# A minibinder against a Clostridium ATP cone domain

The target is an ATP cone domain-containing protein from Clostridium, and the sequence used may be just one domain of it. The site is a largely helical surface, bordered by loops, where nonpolar side chains lie among charged ones. The binder has 66 residues.

Target sequence: MKIIKRDGKIVNFEENKIHQSILSAAKDANFSLTESDLSILTSSVKDGINFICNESRIPSSLEVRLLVFETLIDNGFKKVAAAYIDVR

Starting binder: QLRFFKFRDKKKDEMSEVAYINIAVYAVEGDEEAVEKYIDHLRSKDPELAEDLRKFFEGLKERLSR

The two are predicted to dock like this:
Amino acid sequence: MKIIKRDGKIVNFEENKIHQSILSAAKDANFSLTESDLSILTSSVKDGINFICNESRIPSSLEVRLLVFETLIDNGFKKVAAAYIDVR
Amino acid sequence: QLRFFKFRDKKKDEMSEVAYINIAVYAVEGDEEAVEKYIDHLRSKDPELAEDLRKFFEGLKERLSR
């Protein structure tokens, strides 16, 4: 699986980076995510990226960022979502 | 079927995606005035995007209020 960065470079999708980004956002929000929550959220994001790739498209890094944000909201992690989207 | 399903259209470039990110940030901050100003600024440049962003914001506002 691949993603397009803002500068147009194509890099490999790294699931561990998504996992760490969610964990970091949870820490910033003072919210305890269980390992099960992290696993479900990461898997949901990966499924969304796979859906885009199956439509013969490479998602951009900004699309992935929005996908993670919406995944967090839809699974009830609003405080984590807020911390996540406000990352520089 | 917000950003996830709409990313099929490559014609919407990184400027559109940045706009969605900005709206998301304003929404979590509760800054409706910033959203209005941002969308109004875009309306003259890209009225279709401005309308899409308004729908996105209203949906986010509802989901965040639950």

All structures are computed, and each outcome is inferred from how a model rates the interface, not from measurement. Each mutant carries one swap in the binder and is compared with the template, the best design up to that point.

## Helix 4 and the N-terminal segment

The first mutant, p.Phe56Tyr, is a better predicted binder than the starting design. Phe56, in binder helix 4, only grazes the target's Leu66 and Glu70, whereas tyrosine rests against Glu70 and hydrogen bonds to it. The added hydroxyl probably gives this carboxylate a partner while preserving the ring. Binder Ile21 also gains contact with target Leu62. This mutant becomes the template.

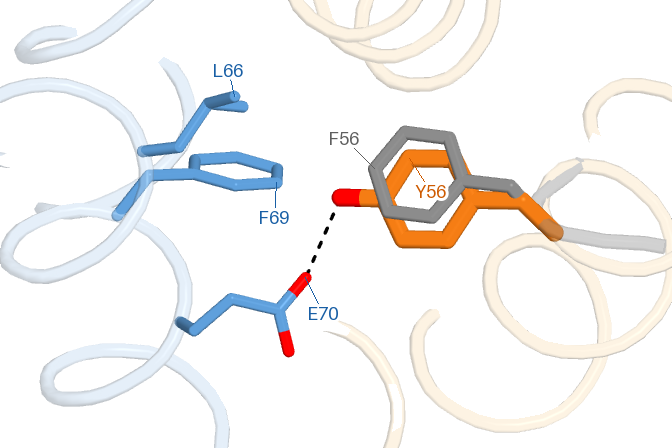
The p.Phe56Tyr swap beside target Leu66, Phe69 and Glu70, with the old side chain gray, the new one orange and target residues blue. Throughout, dashed lines are the polar contacts of just the one model drawn; the text counts only contacts that most of the models share.

The same substitution in helix 1, p.Phe5Tyr, scores level with the template. Phe5 touches target Phe51 in the starting model but has no consistent partner in the template. Tyrosine lies against target Glu63, to no evident benefit, and Phe5 stays.

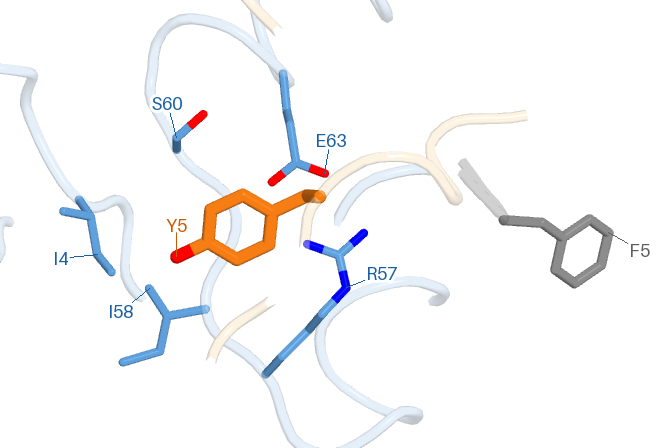
The p.Phe5Tyr swap near target Arg57, Ser60 and Glu63, with the old binder overlaid on the new pose.

With p.Tyr56Leu, the design is predicted to bind far worse. Leucine hardly reaches target Glu70 and cannot hydrogen bond to it. Other contacts shift, including a new salt bridge from binder Arg3 to target Asp74, but losing both ring and hydroxyl is the likeliest cause. Tyr56 is retained.

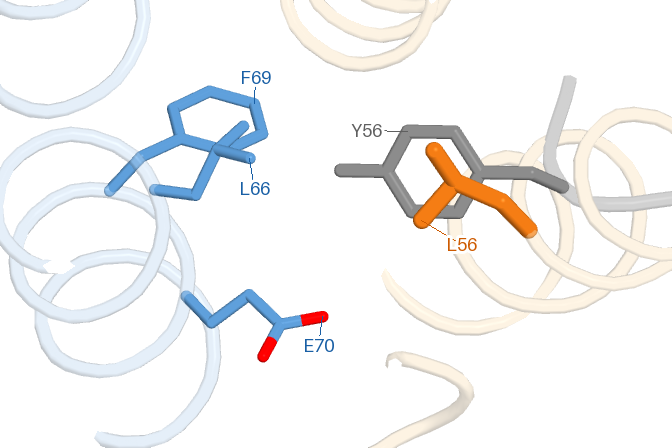
The p.Tyr56Leu swap with target Leu66, Phe69 and Glu70.

Further along helix 4, p.Arg63Lys scores about the same as the template. Arginine forms salt bridges with the target's Glu70 and Asp74 and leans on Ile73. Lysine keeps the Asp74 bridge and the Ile73 contact, which suggests that the bridge to Glu70 is dispensable while a positive charge remains. The template keeps arginine.

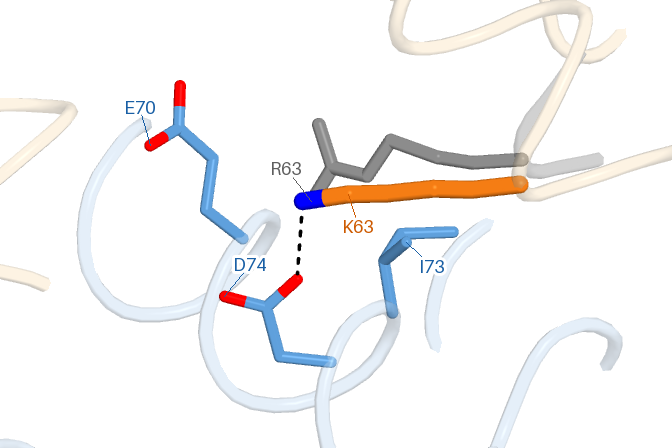
The p.Arg63Lys swap with target Glu70, Ile73 and Asp74.

Predicted binding is essentially unchanged by p.Arg8Lys. Neither side chain at this binder loop position holds a stable contact with the target, and the charge is conserved. The swap is not adopted.

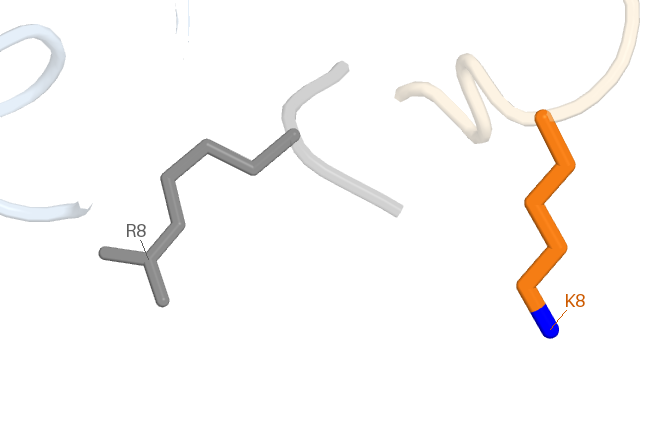
The p.Arg8Lys swap, with the old binder overlaid on the new pose and no target residue close enough to draw.

The p.Leu64Val mutant scores below the template. Leu64, in helix 4, lies against target Lys78 and makes a backbone hydrogen bond to it. Valine preserves the bond but sits against target Ile73 instead, and binder Val28 loses touch with target Ile85. A shorter, β-branched side chain, less suited to a helix, may seat this end of the binder less well. Leu64 stays.

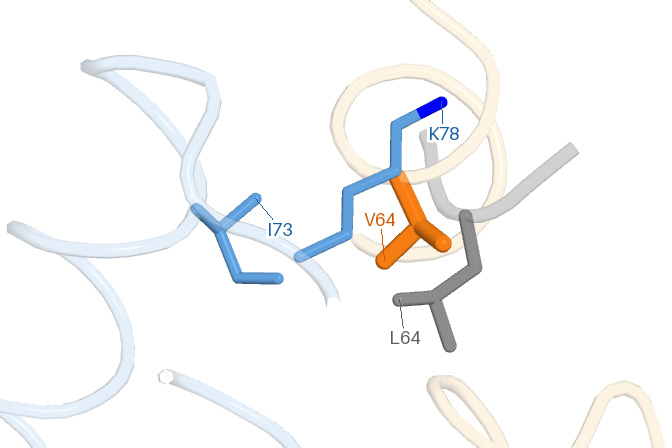
The p.Leu64Val swap with target Ile73 and Lys78.

## The nonpolar face, the acidic patch and their margins

In helix 2, p.Val28Pro yields a far poorer predicted binder. Valine nestles against the target's Phe69, Ala82 and Ile85, while the mutant cannot be placed on the target with confidence. Proline lacks the amide hydrogen that a helix needs, so it may distort the backbone as well as disturb this nonpolar contact. Valine is kept.

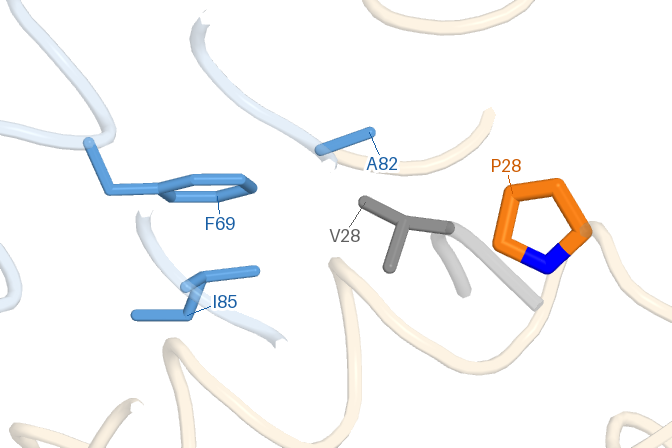
The p.Val28Pro swap near target Phe69, Ala82 and Ile85, with the mutant overlaid on the template's pose.

The loop swap p.Phe7Leu scores on a par with the template. Phenylalanine touches target Glu63, and leucine finds no lasting partner. That ring contact apparently contributes little, and the template is unchanged.

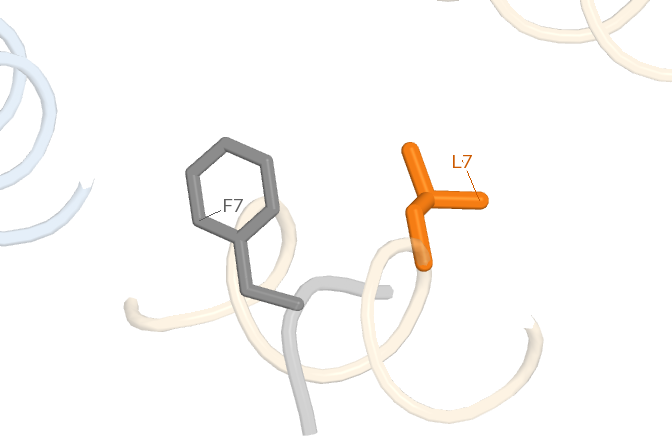
The p.Phe7Leu swap, with the old binder overlaid on the new pose and no target residue within drawing range.

Back in helix 4, p.Tyr56Glu is predicted to bind worse. Tyrosine's hydrogen bond and packing with target Glu70 give way to a carboxylate near another carboxylate. Repulsion is plausible but cannot be the whole account of this position, since neutral leucine fares worse still. Both replacements lack the ring and hydroxyl of Tyr56, which remains.

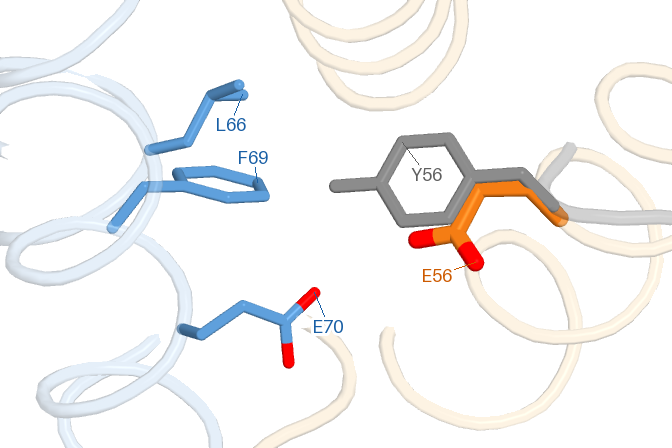
The p.Tyr56Glu swap with target Leu66, Phe69 and Glu70.

The p.Arg63Leu mutant scores far below the template and is set aside. Leucine still meets target Ile73, but the salt bridges to Glu70 and Asp74 disappear. Given that lysine is tolerated, the important feature of binder position 63 appears to be a positive charge that reaches this acidic patch.

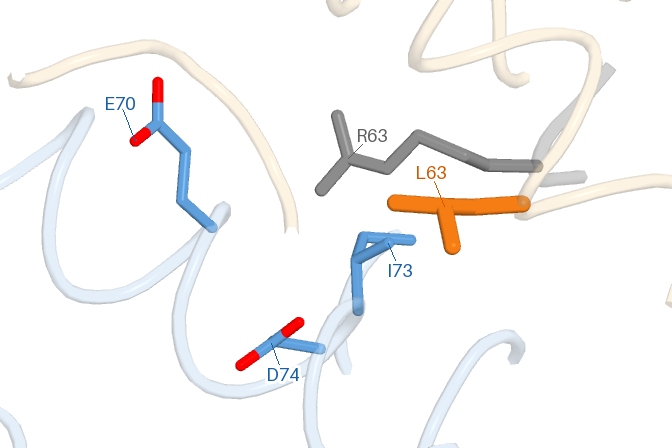
The p.Arg63Leu swap with target Glu70, Ile73 and Asp74.

For p.Arg8Tyr, predicted binding is much like the template's. Arginine has no stable partner, whereas tyrosine lies against the target's Ile52, Glu63 and Leu67. It also hydrogen bonds to the backbone of Glu63 and Leu67 and makes a backbone hydrogen bond to target Arg57. These contacts do not explain the flat result, a reminder that a busier interface need not score higher. Arg8 stays.

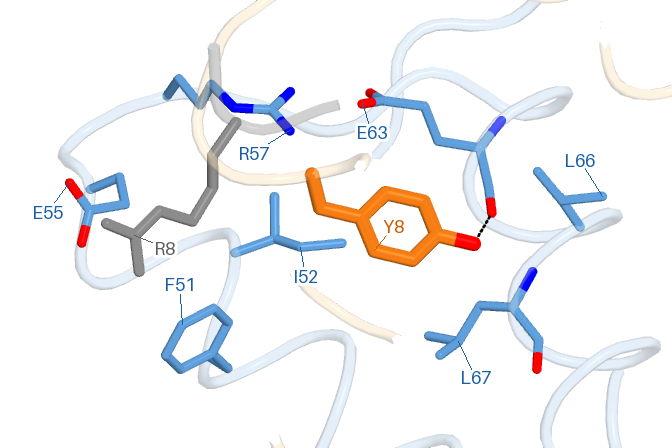
The p.Arg8Tyr swap with target residues including Ile52, Arg57, Glu63 and Leu67.

A charge reversal in helix 1, p.Arg3Glu, also scores level with the template. Neither residue engages the target consistently. Binder Arg8 and Lys12 come near the similarly charged target Arg57 without apparent cost. The swap is not carried forward.

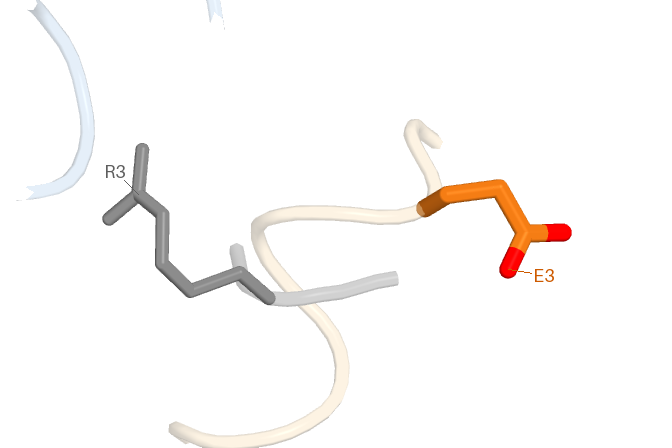
The p.Arg3Glu swap, with the old binder overlaid on the new pose and no target residue near enough to show.

## Helix 2 and the periphery

The p.Ile21Ser mutant is a much poorer predicted binder. Isoleucine, in helix 2, fits against the target's Leu62, Arg65 and Leu66, while serine merely brushes Arg65. A small polar side chain probably leaves this largely nonpolar surface uncovered. Ile21 is retained.

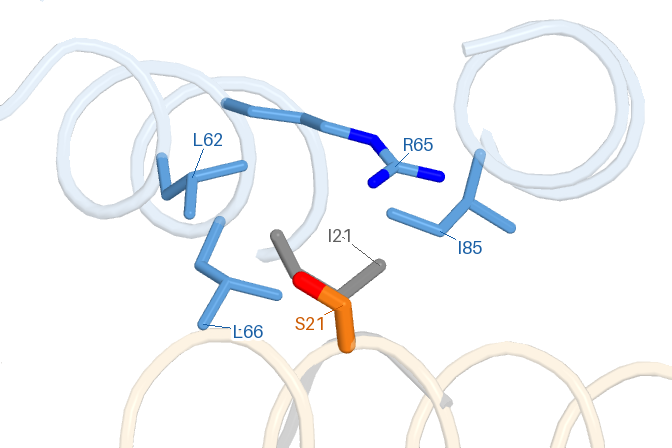
The p.Ile21Ser swap with target Leu62, Arg65, Leu66 and Ile85.

At the binder's C-terminus, p.Arg66Pro makes no appreciable difference to predicted binding. Arginine's backbone hydrogen bond to target Lys78 is lost, as is that of binder Leu64, but the backbones of binder Arg63 and Ser65 bond to Lys78 instead. The tail seems able to satisfy this lysine in more than one way. The template keeps Arg66.

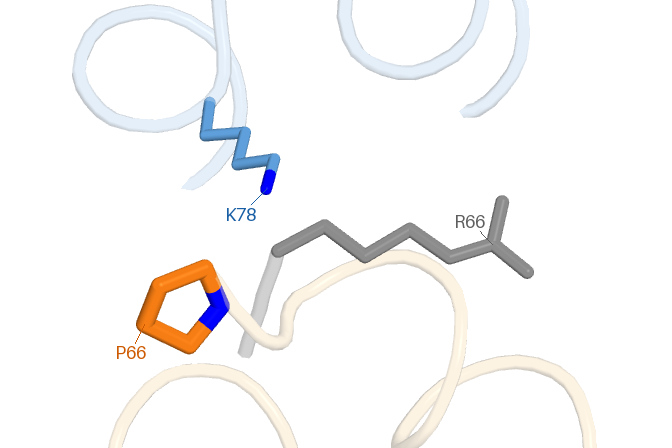
The p.Arg66Pro swap beside target Lys78.

The p.Ile21Arg mutant scores below the template. Arginine gives up isoleucine's contacts with target Leu62, Arg65 and Leu66, instead lying against Ile85 and hydrogen bonding to the backbone of Ile85 and Asp86. These new contacts may explain why it suffers less than serine, but neither polar residue replaces the original packing. Isoleucine stays.

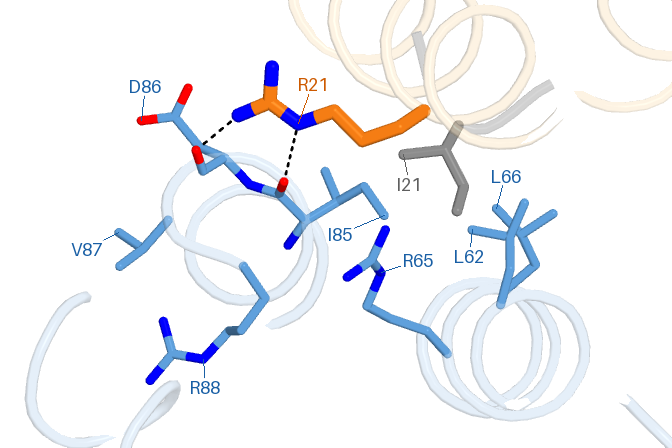
The p.Ile21Arg swap with target residues including Leu62, Arg65, Leu66, Ile85 and Asp86.

One helical turn earlier, p.Glu17Leu is predicted to bind better. Glutamate hydrogen bonds to target Ser60 and touches Leu62 and Glu63, placing its negative charge close to that of Glu63. Leucine keeps the packing and sheds both the hydrogen bond and the charge. Relief of repulsion, together with a nonpolar neighbor for Leu62, probably outweighs the lost bond. This mutant becomes the template.

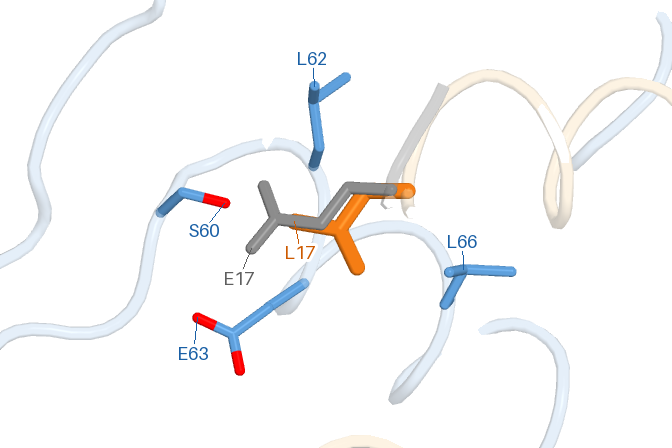
The p.Glu17Leu swap with target Ser60, Leu62, Glu63 and Leu66.

Against this template, p.Tyr20Phe scores about the same. Either ring in this helix 2 position rests on target Leu66, so the hydroxyl appears unimportant here, in contrast to binder position 56, where it has an acidic partner. Tyr20 remains.

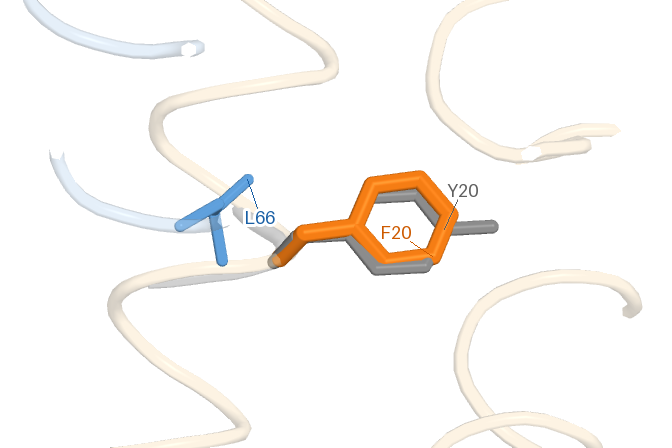
The p.Tyr20Phe swap beside target Leu66.

The p.Ala24Phe mutant is predicted to bind far worse. Alanine, also in helix 2, sits directly against target Phe69, and with phenylalanine no reliable bound arrangement emerges. The helices probably approach too closely here to admit a ring, even a nonpolar one. Alanine is kept.

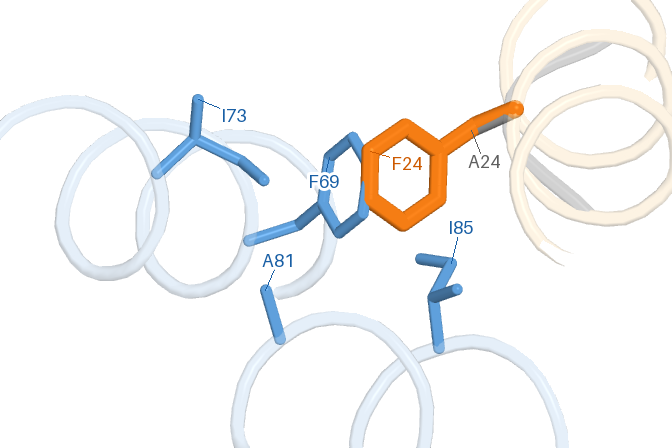
The p.Ala24Phe swap near target Phe69, Ile73, Ala81 and Ile85, with the mutant overlaid on the template's pose.

In helix 3, p.His41Glu leaves predicted binding about where it was. Neither residue makes a sustained contact with the target, consistent with a position outside the interface. Binder Phe4 loses contact with target Leu66, with no evident penalty, and the swap is not adopted.

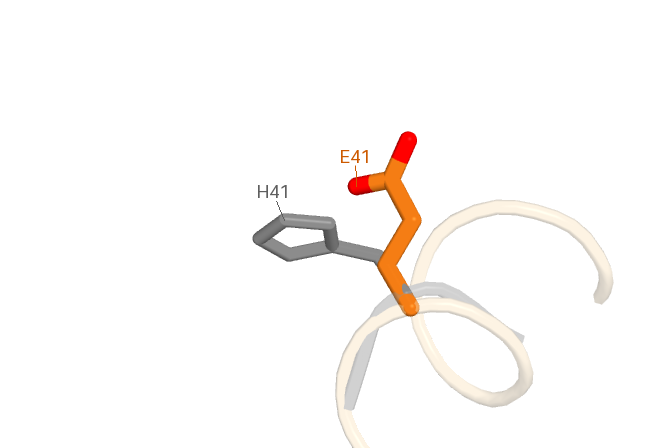
The p.His41Glu swap, with no target residue close enough to draw.

## The whole interface

The best design carries p.Phe56Tyr and p.Glu17Leu. It scores above the starting binder, and its interface is modelled with confidence.

Final binder: QLRFFKFRDKKKDEMSLVAYINIAVYAVEGDEEAVEKYIDHLRSKDPELAEDLRKYFEGLKERLSR

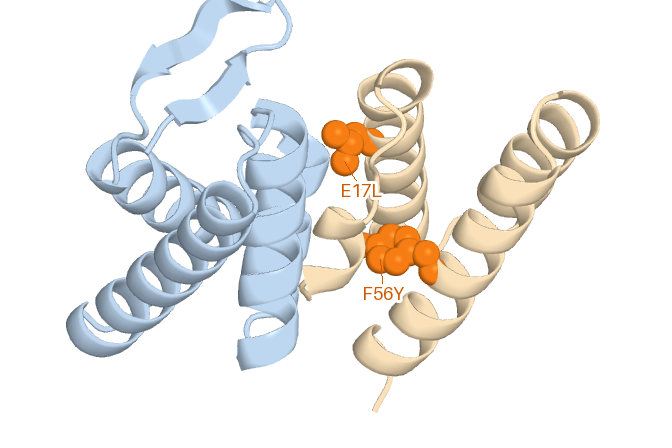
The final complex, with the target pale blue, the binder pale orange and side chains that differ from the start shown as orange spheres.

The predictions favor a binder whose helix 2 covers the target's nonpolar surface with side chains of fitting size. That means leucine rather than an acid at binder position 17, beside target Leu62 and Glu63, and isoleucine at 21, against Leu62, Arg65 and Leu66. Either tyrosine or phenylalanine serves at 20. A small residue suits position 24, opposite target Phe69, and valine suits 28, among Phe69, Ala82 and Ile85.

On helix 4, they favor partners for the target's acidic patch: tyrosine at binder position 56 for Glu70, and arginine or lysine at 63 for Asp74. Leucine is preferred to valine at 64, beside target Lys78. Binder positions 3, 5, 7, 8, 41 and 66 tolerate the swaps tried, and added contacts from 5 or 8 bring no predicted gain.

The changes to avoid, by these predictions, are acids facing target Glu63 or Glu70 and, in the binder, loss of the ring at 56 or the positive charge at 63, polar residues at 21, a bulky ring at 24 and proline at 28.